# Designing a minibinder against a MoaD/ThiS family protein

The target was a MoaD/ThiS family protein from Chloroflexota. Its site combined a face of beta strands with neighbouring loops, a short helical stretch and the C-terminal tail.

Target sequence: MNIHLRLHGRLRDKLPAVQKGRVVLVLPEGATAAEVLAAVGLQDEYVLLAINEEHESELSQALQEGDSVEVFLPSAGG

Starting binder, 67 residues: SEEDALQALLDNPELIKALAKLSPGEFEKALRSILGSGLSSAIIRDALRIHKIYKRYYDRKAAAAAQ

Predicted starting complex, target first:
């Protein structure tokens, strides 16, 4: 299952600079947003998620093939 | 680049909090003032999507605080 991850702001530092915060993750069928965050070392960070531009996504939500996941820092967490 | 400038804006928590309170039209005007009037349509569209995410976050946070 291919998931399109885009990290925003300084979260982009989790990936090589040439990737500009973008990566395609290959994850098992039924993987969740929590597993996406863990794959890039963000499992312990307070972040905002948007899945396919939806604003109220749960970490436990199962993803589908080709889903887009965008991750942002809220003002409180840095 | 335009994307790098937009992303640097997101790293300023007080600035993004203030911008998130604006309407989409007001945000676009502020964005052009901060980053320059020659922004591409693609970067403007991207920024408006990002603004919508942050505005919803702060609107819900304000609503929760009022409960």
């Amino acid at each position: 299952m291919n998931i399109h991850l885009r990290l925003h702001g300084r979260l982009r530092d989790k990936l090589p600079a040439v990737q500009k915060g973008r990566v395609v993750l290959v994850l098992p069928e039924g993987a969740t947003a929590a597993e996406v965050l863990a794959a890039v070392g963000l499992q312990d960070e307070y972040v905002l998620l948007a899945i396919n531009e939806e604003h109220e996504s749960e970490l436990s939500q199962a993803l589908q093939e080709g889903d887009s996941v965008e991750v942002f820092l809220p003002s409180a967490g840095g | 680049s335009e994307e790098d400038a937009l992303q640097a804006l997101l790293d300023n928590p007080e600035l993004i909090k203030a911008l998130a309170k604006l309407s989409p039209g007001e945000f676009e005007k502020a964005l052009r003032s901060i980053l320059g009037s020659g922004l591409s349509s693609a970067i403007i569209r991207d920024a408006l999507r990002i603004h919508k995410i942050y505005k919803r976050y702060y609107d819900r946070k304000a609503a929760a605080a009022a409960q």

Binder helix 1 lay along target His8 to Arg12, helix 2 met the tail, and helix 4 crossed the strands around target Leu48, Ala50 and Phe72. Structures and outcomes alike came from computer predictions of the interface, and nothing was measured. Each trial made replacements in the best binder so far, called the parent sequence, and was compared with it.

## The His8 region and the Phe72 patch

Trial 1 combined Asp11Asn and Pro13Thr. Binder Asp11 had rested on target Gly9 and Arg10, hydrogen bonding to the latter's backbone, while binder Pro13 had touched target Ser75. Computed binding went up, and both replacements entered the parent sequence. Asn11 kept the same contacts, Thr13 reached target Leu73 and Pro74 as well as Ser75, and binder Arg56 gained a salt bridge to target Glu54. Wider coverage of the tail may have helped, but neither replacement was tested alone.

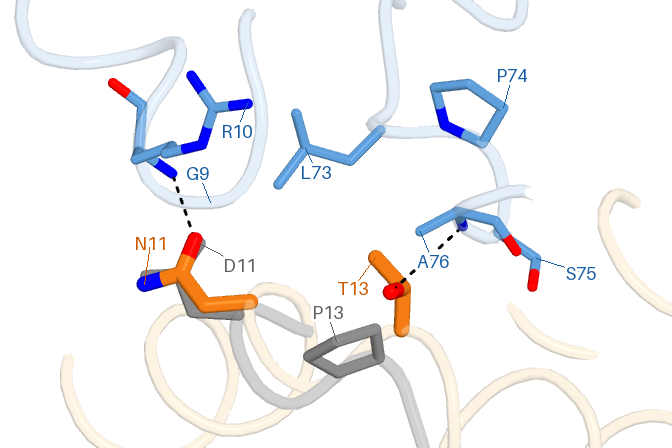
Asp11Asn and Pro13Thr near target Gly9, Arg10 and Leu73 to Ala76, with old side chains gray, new ones orange and target residues blue. The close-ups each come from a single predicted structure, whose polar contacts are dashed; only those that persist from model to model count as bonds in the text.

In trial 2, Leu10Val shortened a side chain that had leaned on target His8. Predicted binding went down. The valine only grazed target His8 and Gly9, suggesting that leucine's reach mattered.

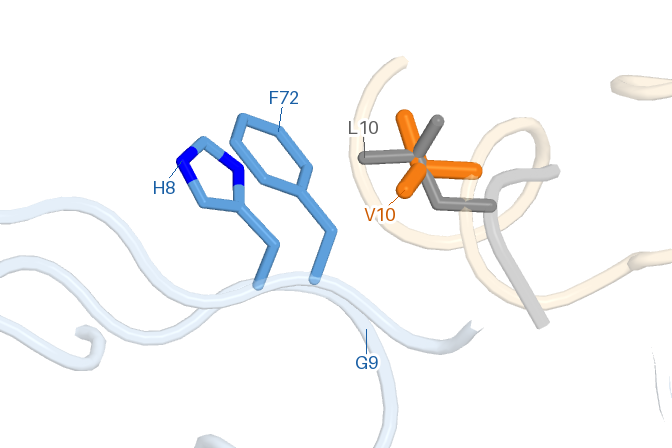
Leu10Val beside target His8, Gly9 and Phe72.

Trial 3 made Tyr54Trp, where tyrosine had covered target Leu48 and Phe72 and hydrogen bonded to the backbone of target Leu73. The result was a drop in computed binding. Tryptophan touched all three and target Pro74 but lacked the hydrogen bond, and binder Thr13 and Tyr58 each lost a tail contact. The larger ring may have crowded its neighbours.

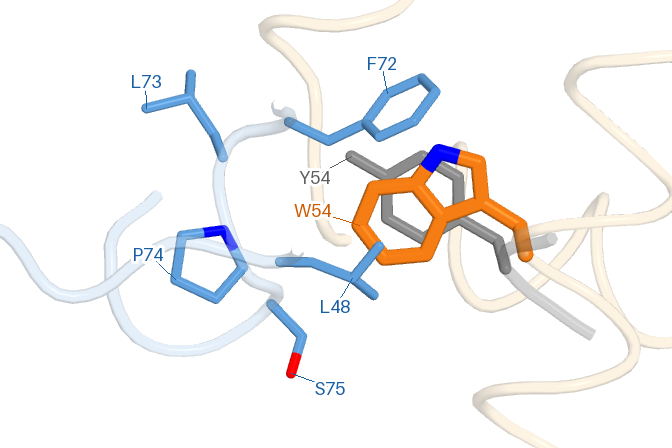
Tyr54Trp among target Leu48, Phe72, Leu73 and Pro74.

Trial 4 paired Gln7Asp with Asn11His. Binder Gln7 had lain against target His8 and Arg12, hydrogen bonding to His8 and the Gly9 backbone, while binder Asn11 had bonded to the target Arg10 backbone. Computed binding fell sharply. Asp7 formed a salt bridge with target Arg12 and His11 stayed against target Gly9 and Arg10, but those hydrogen bonds disappeared, as did binder Leu10's contact with target His8. The new charge pair apparently could not make up for these losses, though the blame could not be divided between the replacements.

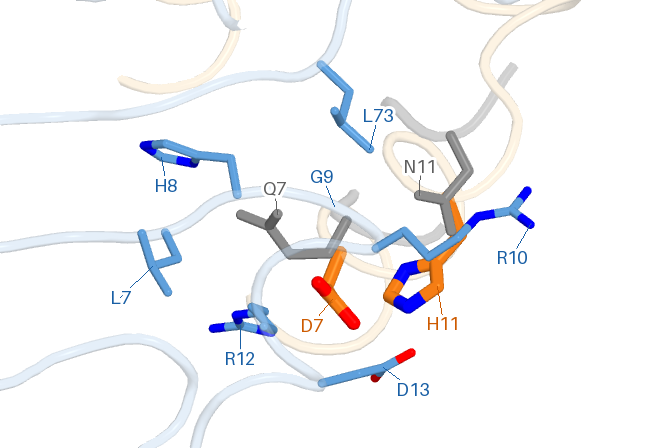
Gln7Asp and Asn11His along target His8, Gly9, Arg10 and Arg12.

## The rim of the site

Trial 5 introduced Thr13Pro and Tyr57His. The threonine had touched target Leu73 to Ser75, and the tyrosine had met target Leu48 and hydrogen bonded to target Tyr46. Modelled binding declined. Pro13 touched only target Ser75, while His57 stayed on target Leu48 and bonded to target Glu56 instead. Reduced tail coverage, the smaller ring or both could have been responsible.

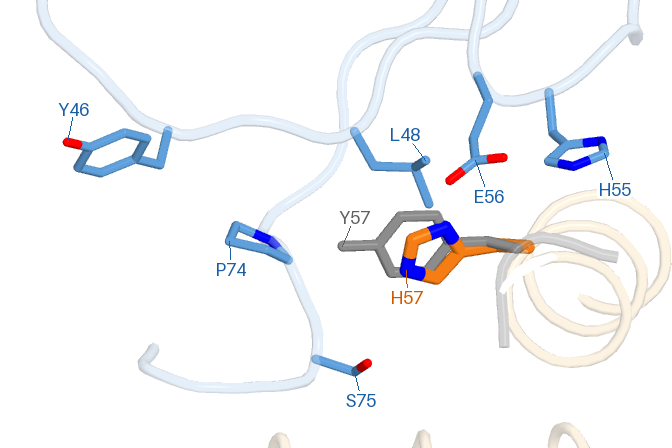
Tyr57His with target Tyr46, Leu48, His55 and Glu56.

Asn11Ser and Asp46Thr came together in trial 6. The asparagine had sat against target Gly9 and Arg10, and the aspartate had formed a salt bridge with target Arg6. The pair lowered computed binding. Ser11 still hydrogen bonded to target Arg10 but no longer packed there, and Thr46 scarcely reached target Arg6. Binder Arg49 and Ile50 also lost contacts with target Glu53 and His8, respectively. Either the lost packing or the lost charge pairs may have mattered.

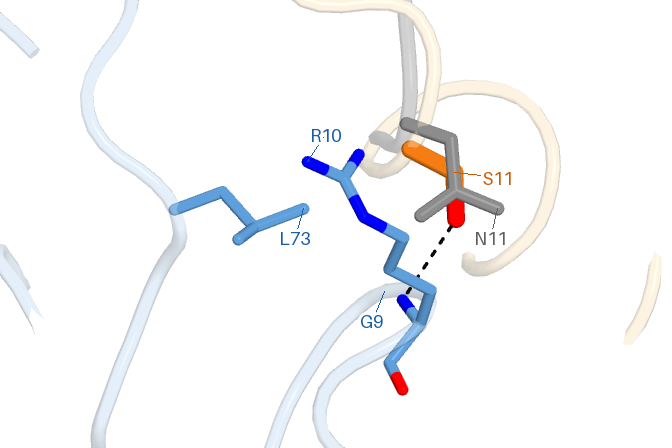
Asn11Ser beside target Gly9, Arg10 and Leu73.

Trial 7, Asp4Gly, removed a side chain that had formed a salt bridge with target Arg12. Computed binding was essentially unchanged, and the parent sequence kept Asp4. Glycine made no lasting target contact, so this bridge seemed to contribute little.

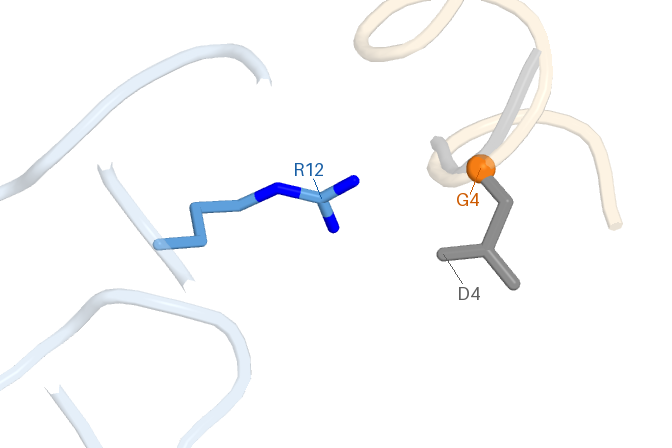
Asp4Gly opposite target Arg12.

Trial 8 applied Leu10Thr to the leucine resting on target His8. Binding went down in the prediction. Threonine hydrogen bonded to the target Gly9 backbone but gave up the packing. As with valine, a short, beta-branched side chain seemed unable to cover the histidine ring.

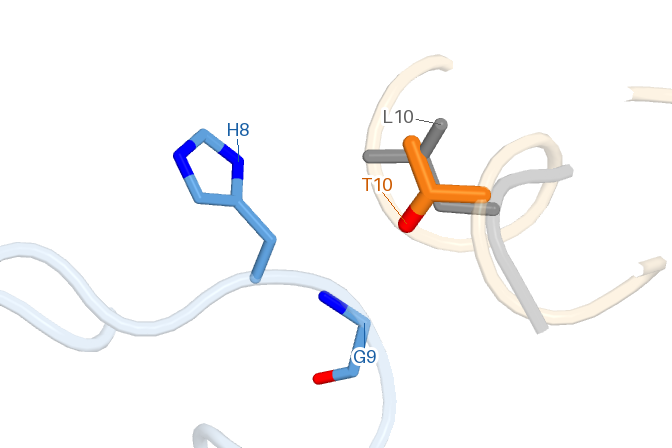
Leu10Thr next to target His8 and Gly9.

## Helix 4 across the strands and tail

Trial 9 tested Tyr57Met at the tyrosine touching target Tyr46 and Leu48. Computed binding decreased. Methionine lay against target Leu48 and His55 without the hydrogen bond to target Tyr46. Like histidine earlier, it may have been a poor substitute for tyrosine's broad ring and hydroxyl.

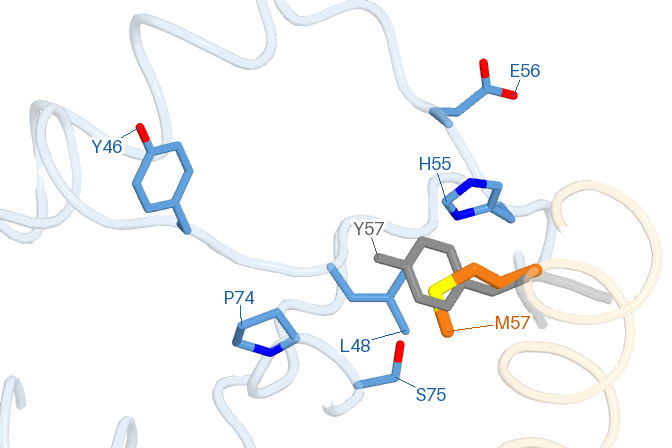
Tyr57Met among target Tyr46, Leu48 and His55.

In trial 10, Arg60Tyr replaced an arginine that had formed a salt bridge with target Glu56. Computed binding rose, and Tyr60 joined the parent sequence. The tyrosine had no persistent partner on the target in this structure, so the contacts did not explain the gain.

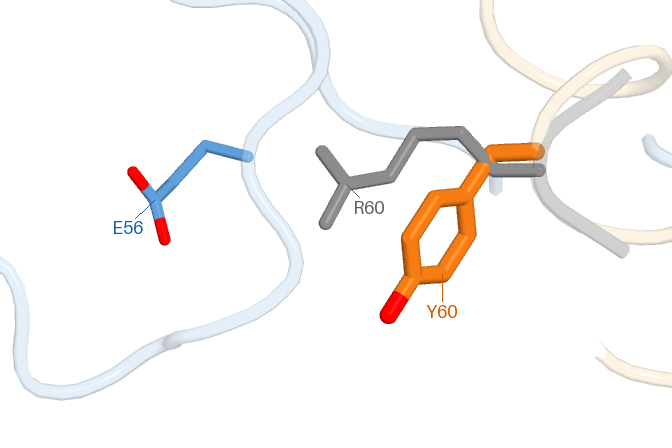
Arg60Tyr near target Glu56.

Trial 11 made Tyr54Leu, replacing the ring that had covered target Leu48 and Phe72 and bonded to the target Leu73 backbone. Predicted binding went up, and Leu54 was carried forward. Leucine touched only target Phe72. Binder Lys61 now reached target Gly78, while binder Tyr57 lost its contacts with target Tyr46 and Pro74. Since leucine and tryptophan both lacked the backbone hydrogen bond, size was a likelier reason for their opposite outcomes.

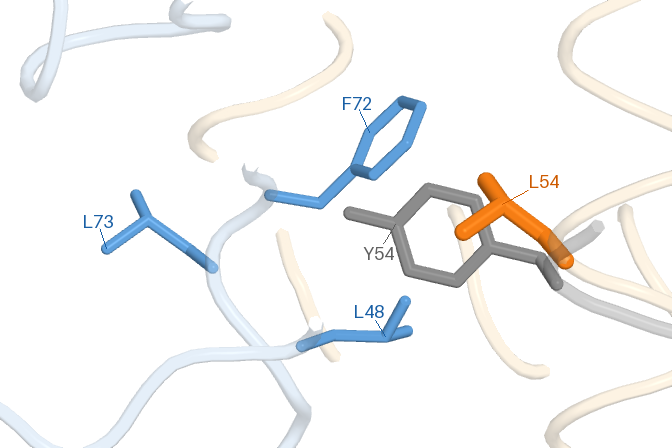
Tyr54Leu with target Leu48, Phe72 and Leu73.

Trial 12 tried Tyr58Arg, where tyrosine had lain against target Ser75 and hydrogen bonded to its backbone. A large fall in computed binding followed. Arginine found no steady partner, and binder Thr13 lost touch with target Pro74. The rigid ring had probably helped hold the tail in a way a flexible, charged chain could not.

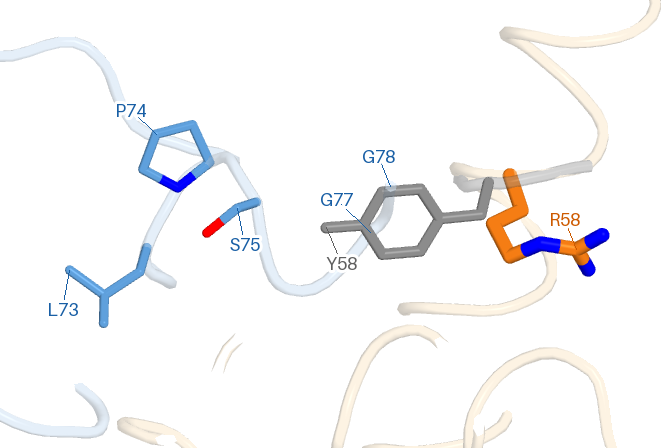
Tyr58Arg beside target Pro74, Ser75, Gly77 and Gly78.

Tyr57Arg, in trial 13, replaced a ring that by then rested on target Leu48 and His55. Computed binding went down steeply. The binder could not be placed reliably, so no new contacts could be read. A charge beside the nonpolar target Leu48 may have been unfavorable.

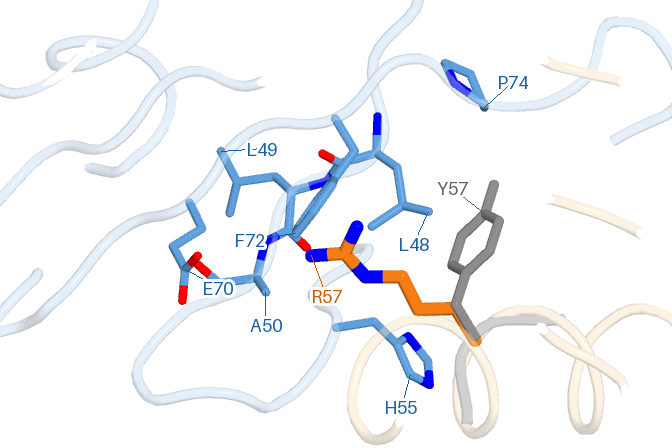
Tyr57Arg, with the variant laid onto the earlier design's pose, near target Leu48, His55 and Phe72.

## The Arg6 edge, central strands and tail

Trial 14 combined Asp46Glu and Tyr60Arg. The aspartate had paired with target Arg6, and in this parent sequence the tyrosine had settled against target His55. Modelled binding dropped. Glu46 preserved the salt bridge, whereas Arg60 only brushed target His55. Undoing the replacement from trial 10 plausibly contributed, but the effect of the longer acid was not isolated.

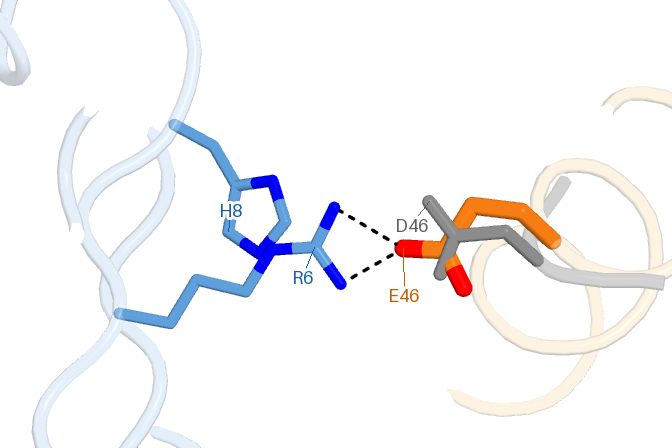
Asp46Glu beside target Arg6 and His8.

Trial 15 made Ile53Leu at a residue nestled against target Ala50, Glu53 and Phe72. This lowered computed binding. Leucine touched the same residues, and binder Glu14 gained a hydrogen bond to the target Ala76 backbone. The contacts did not explain the decline, although isoleucine's shape may have fitted more closely.

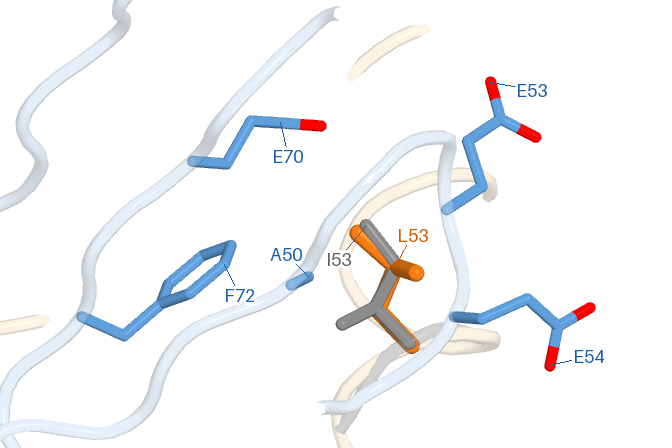
Ile53Leu against target Ala50, Glu53 and Phe72.

Trial 16 paired Thr13Trp with Lys61Phe. The threonine had touched target Leu73 and Pro74, and the lysine target Gly78. Computed binding fell far below that of the parent sequence. Trp13 retained only target Pro74, Phe61 had no stable contact, and binder Lys17 and Tyr58 both came away from target Ser75. One or both rings may have disturbed the seating of the tail.

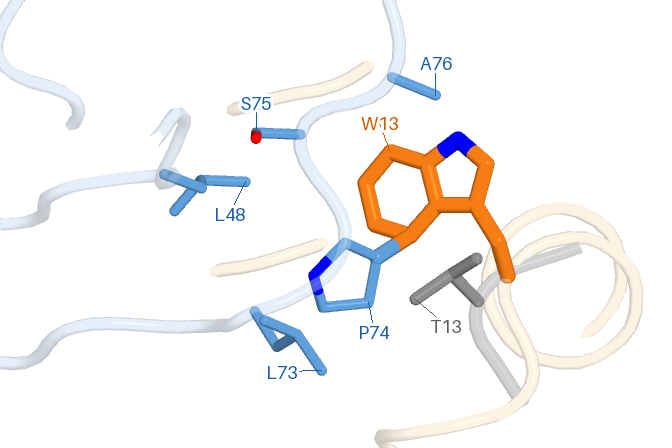
Thr13Trp near target Leu73, Pro74, Ser75 and Ala76.

In trial 17, Asp46Tyr replaced the acid paired with target Arg6. Predicted binding went down by a wide margin. The binder adopted a different pose, with the new tyrosine against target Gln19. Losing the charge, adding bulk or both may have undermined the original arrangement.

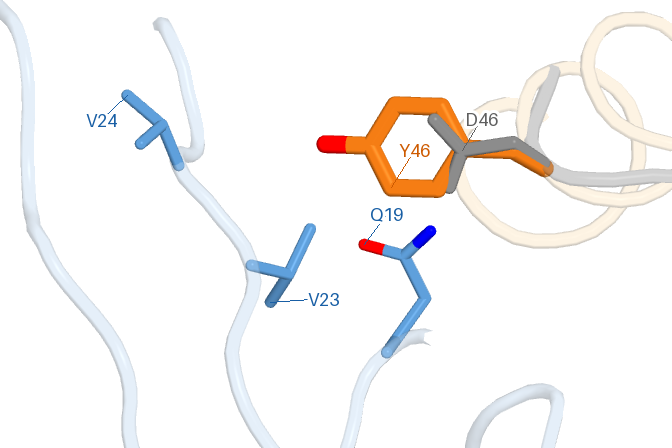
Asp46Tyr, with the old binder laid onto the new pose, near target Gln19, Val23 and Val24.

## The whole interface

The best design came from trial 11 and carried Asp11Asn, Pro13Thr, Tyr54Leu and Arg60Tyr. Its computed binding was far above that of the starting binder, and its interface was predicted with confidence.

Final binder: SEEDALQALLNNTELIKALAKLSPGEFEKALRSILGSGLSSAIIRDALRIHKILKRYYDYKAAAAAQ

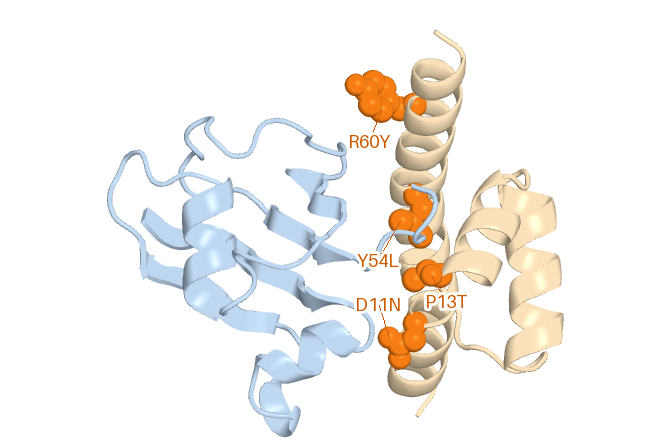
The final complex, with the target pale blue, the binder pale orange and side chains that differ from the start as orange spheres.

On helix 4, the predictions favored aliphatic side chains over target Phe72, supplied by binder Ile53, Leu54 and the unvaried Ile50. They favored tyrosines beside these: binder Tyr57 on target Leu48 and His55, Tyr58 on target Ser75, and Tyr60 near target His55. Binder Asp46 suited target Arg6, while the unvaried binder Arg49 paired with target Glu53 and Glu70.

On helix 1, they favored a long nonpolar Leu10 against target His8. The amides of binder Gln7 and Asn11 supplied hydrogen bonds nearby, and a small Thr13 on helix 2 met the tail, although these three were only ever changed in combined trials.

The predictions disfavored arginine at binder positions 57, 58 and 60, short side chains at 10, leucine at 53, tryptophan at 54 and tyrosine at 46. The outlying salt bridges from binder positions 4 and 60 appeared dispensable.